# Nanobody variants against a Saccharibacter peroxiredoxin

The target was peroxiredoxin from Saccharibacter sp. 17.LH.SD.

Target sequence: MMASSPLFLTLADASWQRAHYGFVLATSALSLGRPTLLFAGGYSVHVFSHTMQGLEGALATEELLRKNVPSLHDLREAFFALDGRAIACETGMKMAGLTPQELVEGVRSGGMIRFLTEVEDHPILAL

Starting nanobody, numbered sequentially along the chain: QVQLVESGGGSVQAGGSLRLSCAASGRTFSKFANAWFRQAPGKERENVAVILPDFGFTYYAESVKGRFTISRDNAKNTVYLQMNSLKPEDTAVYYCAATEPGRRSVRLEGGFAYWGQGTQVTVSS

Modelled complex:
């Protein structure tokens, strides 16, 4: 049986638009059957907080709905529904002032070493 | 209470097509994730296709990609599975499934709260 190749993806900053695109990519890969692990470093850890407060440049929810564009919350829900896996960077959480209790369910905290251990020889896509 | 009823199953020769329907009753399920699963004799039930609420994100098992299409008509409370280029290996009982928003693991049968009774699809050589 041939399995779909995994996608290993990192985010590194507070950009809402980069995070949105990253989740479009991750959710699309999951929809195609690719196992996907997303590592959120730096201020991108905010993508895994309940409110995503701390991301910069977010478009208004009403604007996205009018244009039939999924919100970042919609994309995150689809990501986890399709078995997306996530690590929030411990250093990024300290920088952002986030505690583990402020993360949504299913997100593990960890460092780059934990991420690279899971990646092994596979390529990483860094956004 | 949601009830799911599959229809459209039957016998077809290899290379043929069938369209399965899954009608929901009890309440509108436009915010539910919907899926098709199948179970061949002597095998475990396996996911075939998933459609998520809002924006129509889909997933397909590798064995059916490019041949099967899941879709939903919210006005009719109905989910469809269009099956093209059918093979004998597609012979199975096909089940429609649904679950509330926010559920995880919608590629596994454990992620679904509501199930239909199944419809037989038989593909002969």
């Amino acid at each position: 049986m041939m399995a779909s190749s995994p996608l290993f993806l990192t985010l590194a900053d507070a950009s809402w638009q980069r995070a949105h695109y990253g989740f479009v990519l991750a959710t699309s890969a999951l929809s195609l059957g690719r196992p996907t692990l997303l590592f959120a470093g730096g201020y991108s850890v905010h993508v895994f907080s309940h409110t995503m407060q701390g991301l910069e440049g977010a478009l208004a929810t009403e604007e996205l709905l009018r244009k039939n564009v999924p919100s970042l919350h919609d994309l995150r829900e689809a990501f986890f529904a399709l078995d997306g896996r996530a690590i929030a960077c411990e250093t990024g959480m300290k920088m952002a002032g986030l505690t583990p209790q402020e993360l949504v369910e299913g997100v593990r905290s960890g460092g780059m070493i934990r991420f690279l251990t899971e990646v092994e020889d596979h390529p990483i896509l860094a956004l | 209470q949601v009830q799911l009823v599959e229809s459209g199953g039957g016998s077809v020769q290899a290379g043929g097509s069938l369209r399965l329907s899954c009608a929901a009753s009890g309440r509108t399920f436009s915010k539910f994730a919907n899926a098709w699963f199948r179970q061949a004799p002597g095998k475990e039930r396996e996911n075939v296709a998933v459609i998520l609420p809002d924006f129509g994100f889909t997933y397909y098992a590798e064995s059916v990609k490019g041949r099967f299409t899941i879709s939903r008509d919210n006005a009719k409370n109905t989910v469809y599975l269009q099956m093209n280029s059918l093979k004998p290996e597609d012979t199975a009982v096909y089940y429609c499934a649904a679950t509330e928003p926010g559920r995880r693991s919608v590629r596994l049968e454990g992620g679904f709260a509501y199930w239909g009774q199944g419809t037989q699809v038989t593909v002969s050589s």

All structures and effects on binding described here were computed predictions, not measurements.

Variant 1. With F57L+R103H in place, the binder was predicted to underperform the starting design. Its Phe57, in CDR2, had rested against target Thr27, Leu75 and Ala78, while Arg103 in CDR3 had only grazed target Ala81. The variant could not be placed reliably on the target, and neither replacement could be singled out as the cause.

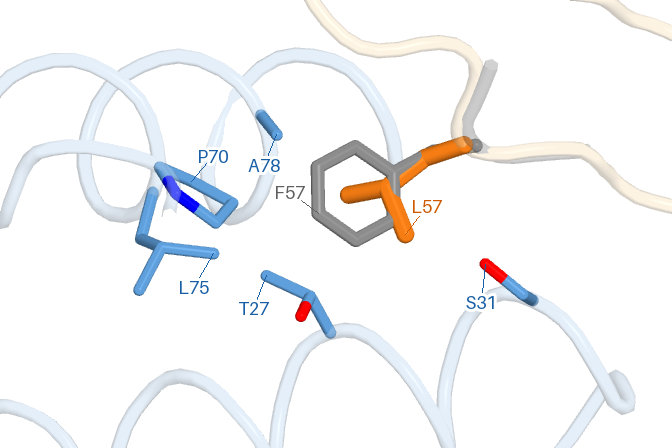
F57L near target Thr27, Leu75 and Ala78, with the old side chain gray, the new one orange and target residues blue. In every panel, a dashed line is a polar contact in that particular model; only those that persist from model to model count as bonds in the text.

Variant 2. The D54N variant looked like a wash in the predictions. Binder Asp54, in CDR2, had sat near the like-charged target Asp74, and the neutral Asn54 lightly touched Asp74 and Glu77. Removing the charge should ease repulsion, but that alone did not improve on the starting design.

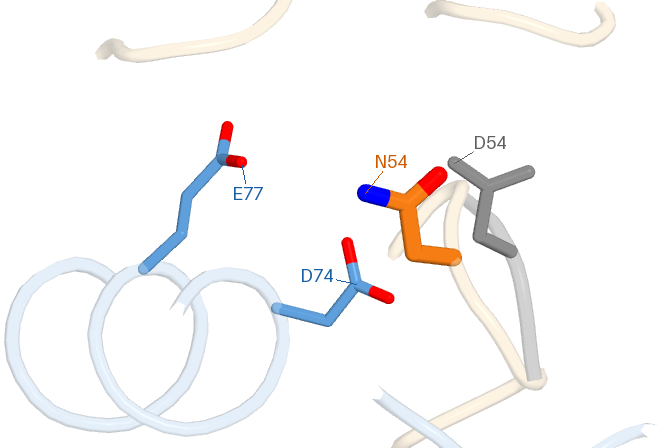
D54N beside target Asp74 and Glu77.

Variant 3. When the binder took on F57H, the predicted result was a loss of binding, and no dependable pose emerged. Histidine kept a ring at this position but was more polar, which may have suited the largely nonpolar patch of target Thr27, Leu75 and Ala78 poorly.

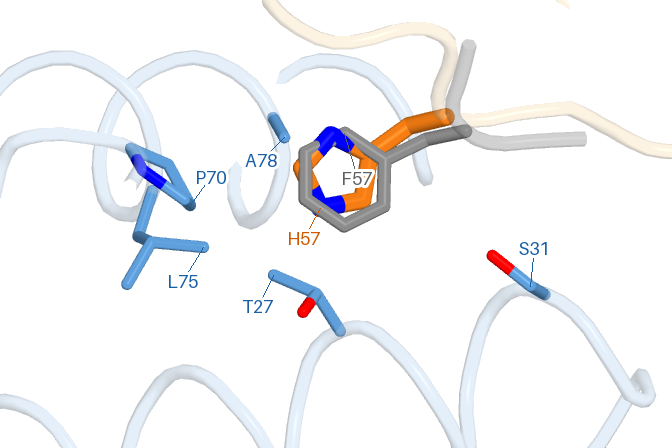
F57H near target Thr27, Leu75 and Ala78.

Variant 4. With Y59I in place, the modelled binder plausibly bound worse than the starting design. Its Tyr59, in CDR2, had lain against target Gly33, and the variant's position on the target was uncertain. A shorter, branched side chain may have been unable to cover the same surface.

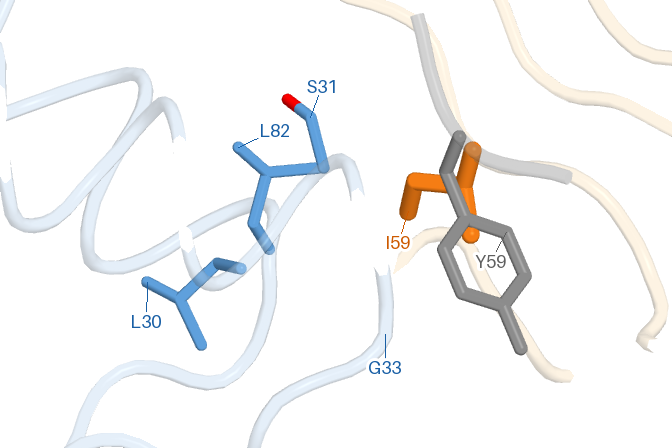
Y59I near target Ser31, Gly33 and Leu82.

Variant 5. Carrying F55V, the binder was predicted to bind worse than the starting design. Its Phe55, in CDR2, had spread across target Asn68, Val69, Pro70 and Asp74. The variant yielded no trustworthy pose, perhaps because valine could not make up for the ring in the loop as it then stood.

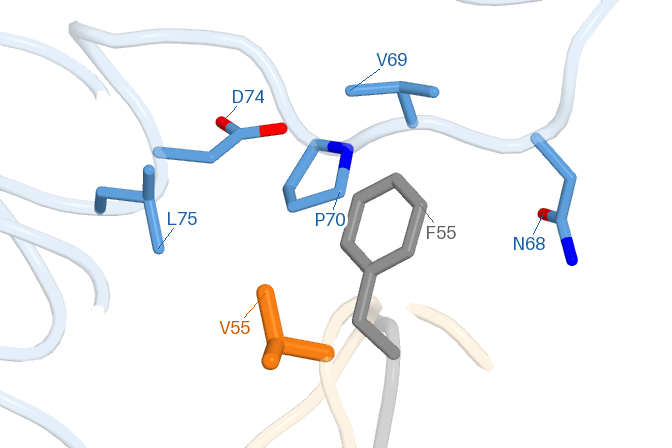
F55V near target Asn68, Val69, Pro70 and Asp74.

Variant 6. When A33H+D54N+F57L+R103H was made, predicted binding went up, and this became the best design so far. In CDR1, His33 brushed target Glu77 and Ala81, where alanine had made no lasting contact. Asn54 settled against target Asp74 without a charge conflict, Leu57 shifted to target Ser31 and Leu82, and His103 took over target Phe80 from binder Arg104. Binder Leu52 lost its contact with Ala81, and Phe55 its contact with Asp74.

This variant contained the pair from variant 1, so adding A33H+D54N reversed that outcome. Since D54N had been neutral alone, the replacements may have worked together, though none could be credited individually.

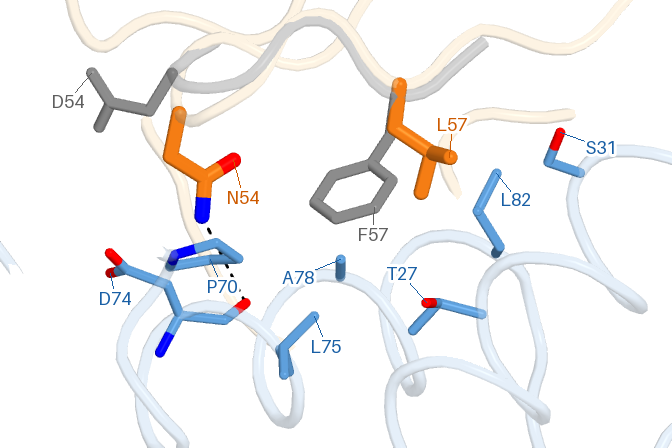
F57L and D54N with target Ser31, Asp74, Leu75 and Leu82.

Variant 7. With P53A+G56P added, the binder was predicted to outbind the best design so far by a wide margin, and both replacements were kept. Neither CDR2 position held a steady target contact before or after. Nearby, however, binder Phe55 gained target Asp74 and Ala78, and His33 packed against Ala81, while binder Glu62 left target Met1. Proline restricts the backbone and glycine frees it, so the pair may have reshaped or stiffened the loop to present its neighbors better.

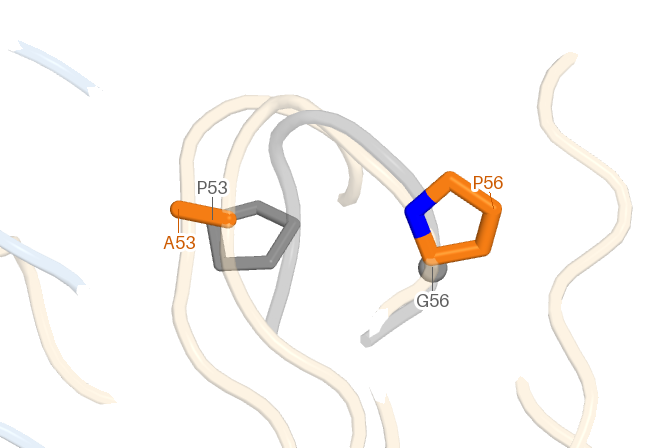
P53A and G56P, with no target residue near enough to be drawn.

Variant 8. The F55V variant, made on this new background, looked like an improvement in the predictions and became the best design so far. Val55 touched the same target residues as Phe55 had: Pro70, Asp74, Leu75 and Ala78. The gain came despite the loss of His33's packing on target Ala81 and of hydrogen bonds from Asn54 to target Asp74 and from Thr58 to target Ser31, so the contacts did not explain it. The same replacement had hurt in variant 5, suggesting that the altered loop now held a small side chain close enough to do the ring's job.

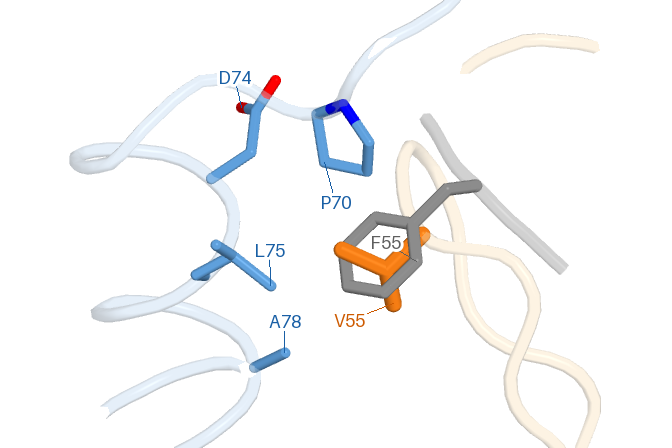
F55V against target Pro70, Asp74, Leu75 and Ala78.

Variant 9. When the binder took on T58Q+Y59W+S105V+V106W, the predicted result was a large loss of binding. Gln58 skimmed target Ser31 much as threonine had, while Trp59 lay on Ser31 instead of Tyr59's partner at this stage, Leu82. In CDR3, Val105 packed on target Ala81 but could not keep serine's hydrogen bond to Asp83. Trp106 lost valine's packing and backbone-to-backbone hydrogen bond with Ala81, and binder Arg107 lost its salt bridge to Asp83.

A new bridge from Arg104 to Asp83 and His33's return to Ala81 did not compensate. The disrupted CDR3 bonds were a likely cause, though the replacements were not separated.

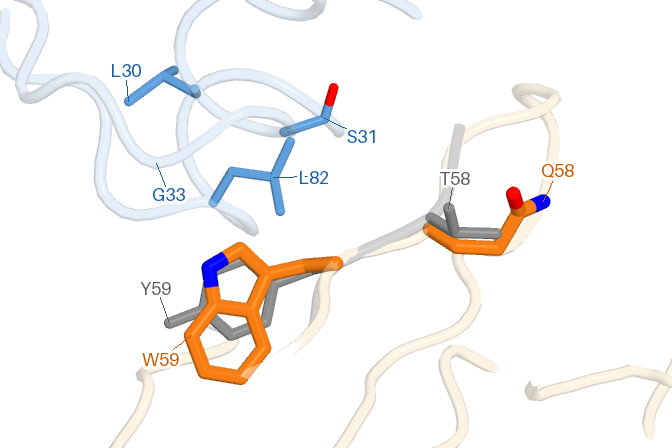
Y59W and T58Q near target Ser31, Gly33 and Leu82.

Variant 10. With T58N in place, the modelled binder plausibly bound far worse than the best design so far, and it lacked a reliable pose. Binder Thr58 had only just reached target Ser31, too little contact to explain the drop. Threonine's branched side chain favors extended strands and may have supported this edge of CDR2.

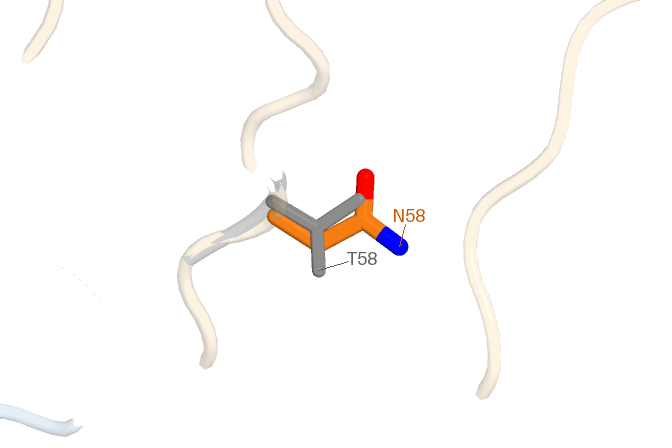
T58N laid onto the earlier design's pose, with no target residue near enough to be drawn.

Variant 11. Carrying L57F+Y59K+S105G+R107Y, the binder was predicted to bind far worse than the best design so far. Phe57 added target Ser28 to leucine's contacts with Thr27 and Ser31, Lys59 stayed on target Leu82, and Leu52 regained target Ala81. However, Gly105 merely grazed target Phe80 and Tyr107 had no stable partner, removing both the hydrogen bond and the salt bridge to target Asp83. Binder Val55 also left Leu75, and framework Lys65 lost its hydrogen bond to the backbone of target Leu32. As in variant 9, extra packing apparently could not offset lost polar bonds.

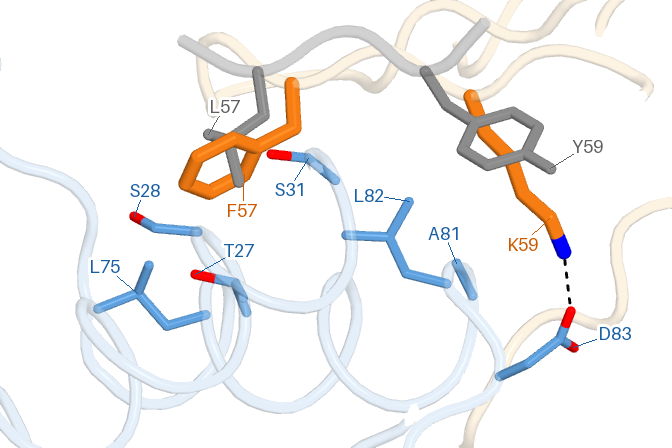
L57F and Y59K with target Thr27, Ser28, Ser31 and Leu82.

Variant 12. When L52I was made, predicted binding went down sharply. Binder Leu52, in CDR2, had nestled against target Ala78 and Leu82, and the variant could not be positioned with confidence. Isoleucine is similarly hydrophobic but branches nearer the backbone, so shape was probably what mattered.

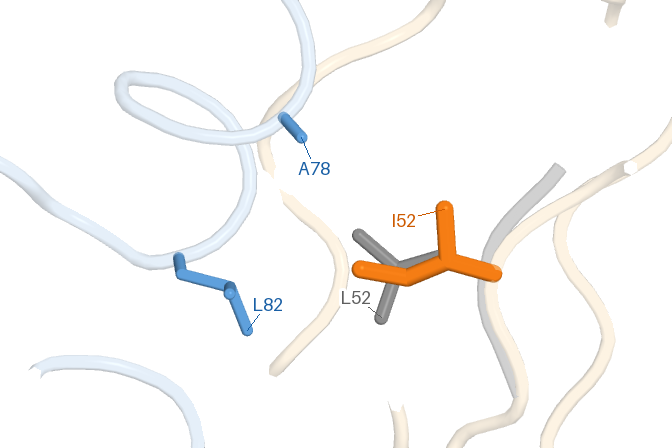
L52I laid onto the earlier design's pose, beside target Ala78 and Leu82.

Variant 13. With N34M+L108Y in place, the binder was predicted to fall far short of the best design so far. Neither position, in CDR1 and CDR3 respectively, steadily touched the target before or after. Yet the pose shifted and binder Leu52 lost target Ala78, suggesting that the bulkier side chains disturbed the interface indirectly.

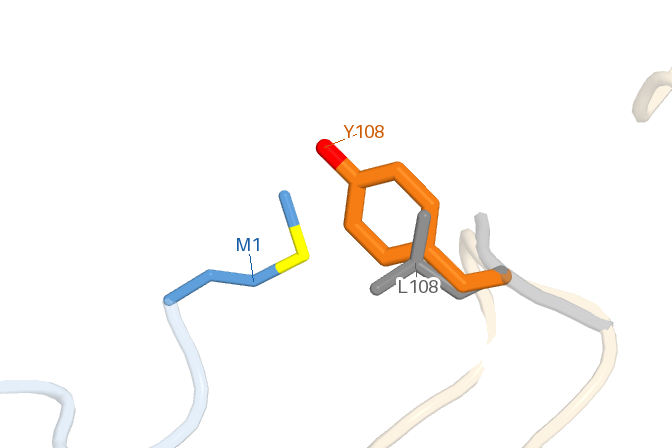
L108Y near target Met1, with the old binder laid onto the new pose.

Variant 14. The L52I+T99A variant looked like a large step backward in the predictions. Ile52 retained target Ala78 and Leu82, and CDR3 position 99 stayed out of steady contact, but binder Lys65 lost its hydrogen bond to target Leu32. Together with variant 12, this suggested that reaching the same residues did not give isoleucine an equally good fit.

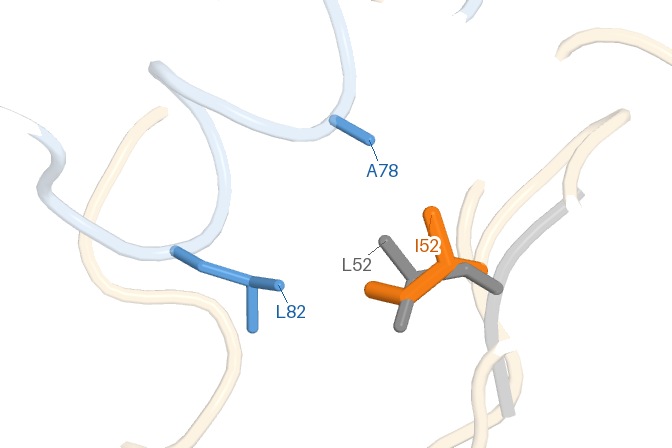
L52I against target Ala78 and Leu82.

Variant 15. When the binder took on F112L, predicted binding was about unchanged, and the replacement was not kept. Neither side chain at this CDR3 position had a lasting target contact. Binder Thr58 regained its backbone hydrogen bond to target Ser31 and Arg107 packed on target Leu82, without a net benefit.

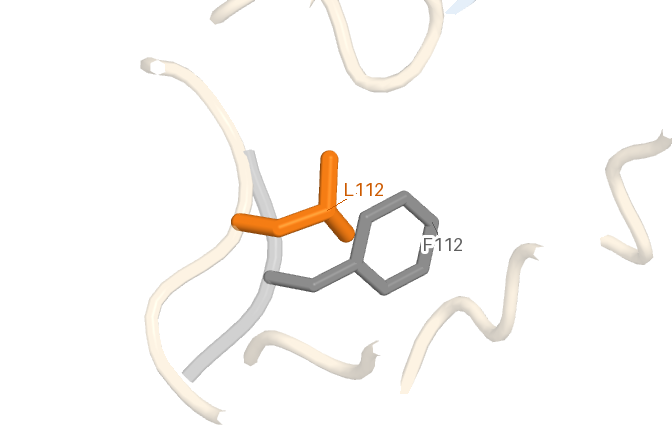
F112L, with no target residue near enough to be drawn.

The best design overall was variant 8, carrying A33H+P53A+D54N+F55V+G56P+F57L+R103H. It had a confidently modelled interface and was predicted to bind far better than the starting nanobody.

Final sequence: QVQLVESGGGSVQAGGSLRLSCAASGRTFSKFHNAWFRQAPGKERENVAVILANVPLTYYAESVKGRFTISRDNAKNTVYLQMNSLKPEDTAVYYCAATEPGHRSVRLEGGFAYWGQGTQVTVSS

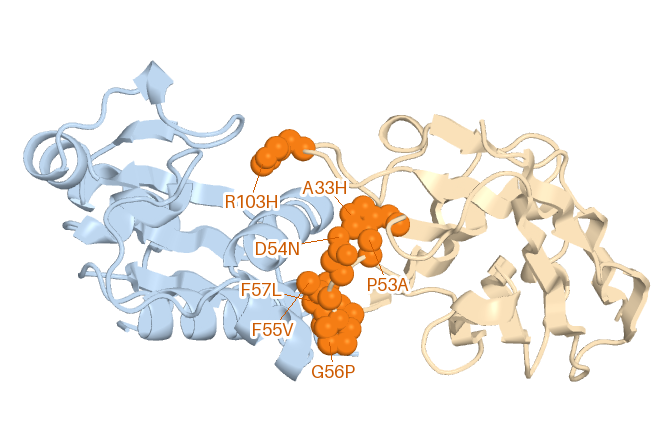
The whole final complex, with the target pale blue, the binder pale orange and side chains that differ from the start as orange spheres.

The predictions favored nonpolar CDR2 side chains against the target's helices: Leu52 on Ala78 and Leu82, Val55 on Pro70, Asp74, Leu75 and Ala78, Leu57 on Thr27 and Ser31, and Tyr59 on Leu82. The smaller residues at 55 and 57 were favored only alongside other changes, and the loop did best with Ala53 and Pro56.

The target's acidic residues were best met by neutral or positive partners: Asn54 at Asp74, hydrogen bonds from His33 and the Gly102 backbone to Glu77, and a Ser105 hydrogen bond and Arg107 salt bridge to Asp83. Binder Pro101 packed on Glu77 and His103 on Phe80, while Val106 and Lys65 bonded to the backbones of target Ala81 and Leu32.

The predictions argued against isoleucine at binder position 52 and asparagine at 58, and, on the starting background, histidine at 57 and isoleucine at 59. They also disfavored combinations that enlarged positions 34 and 108 or removed the bonds from Ser105 and Arg107 to target Asp83.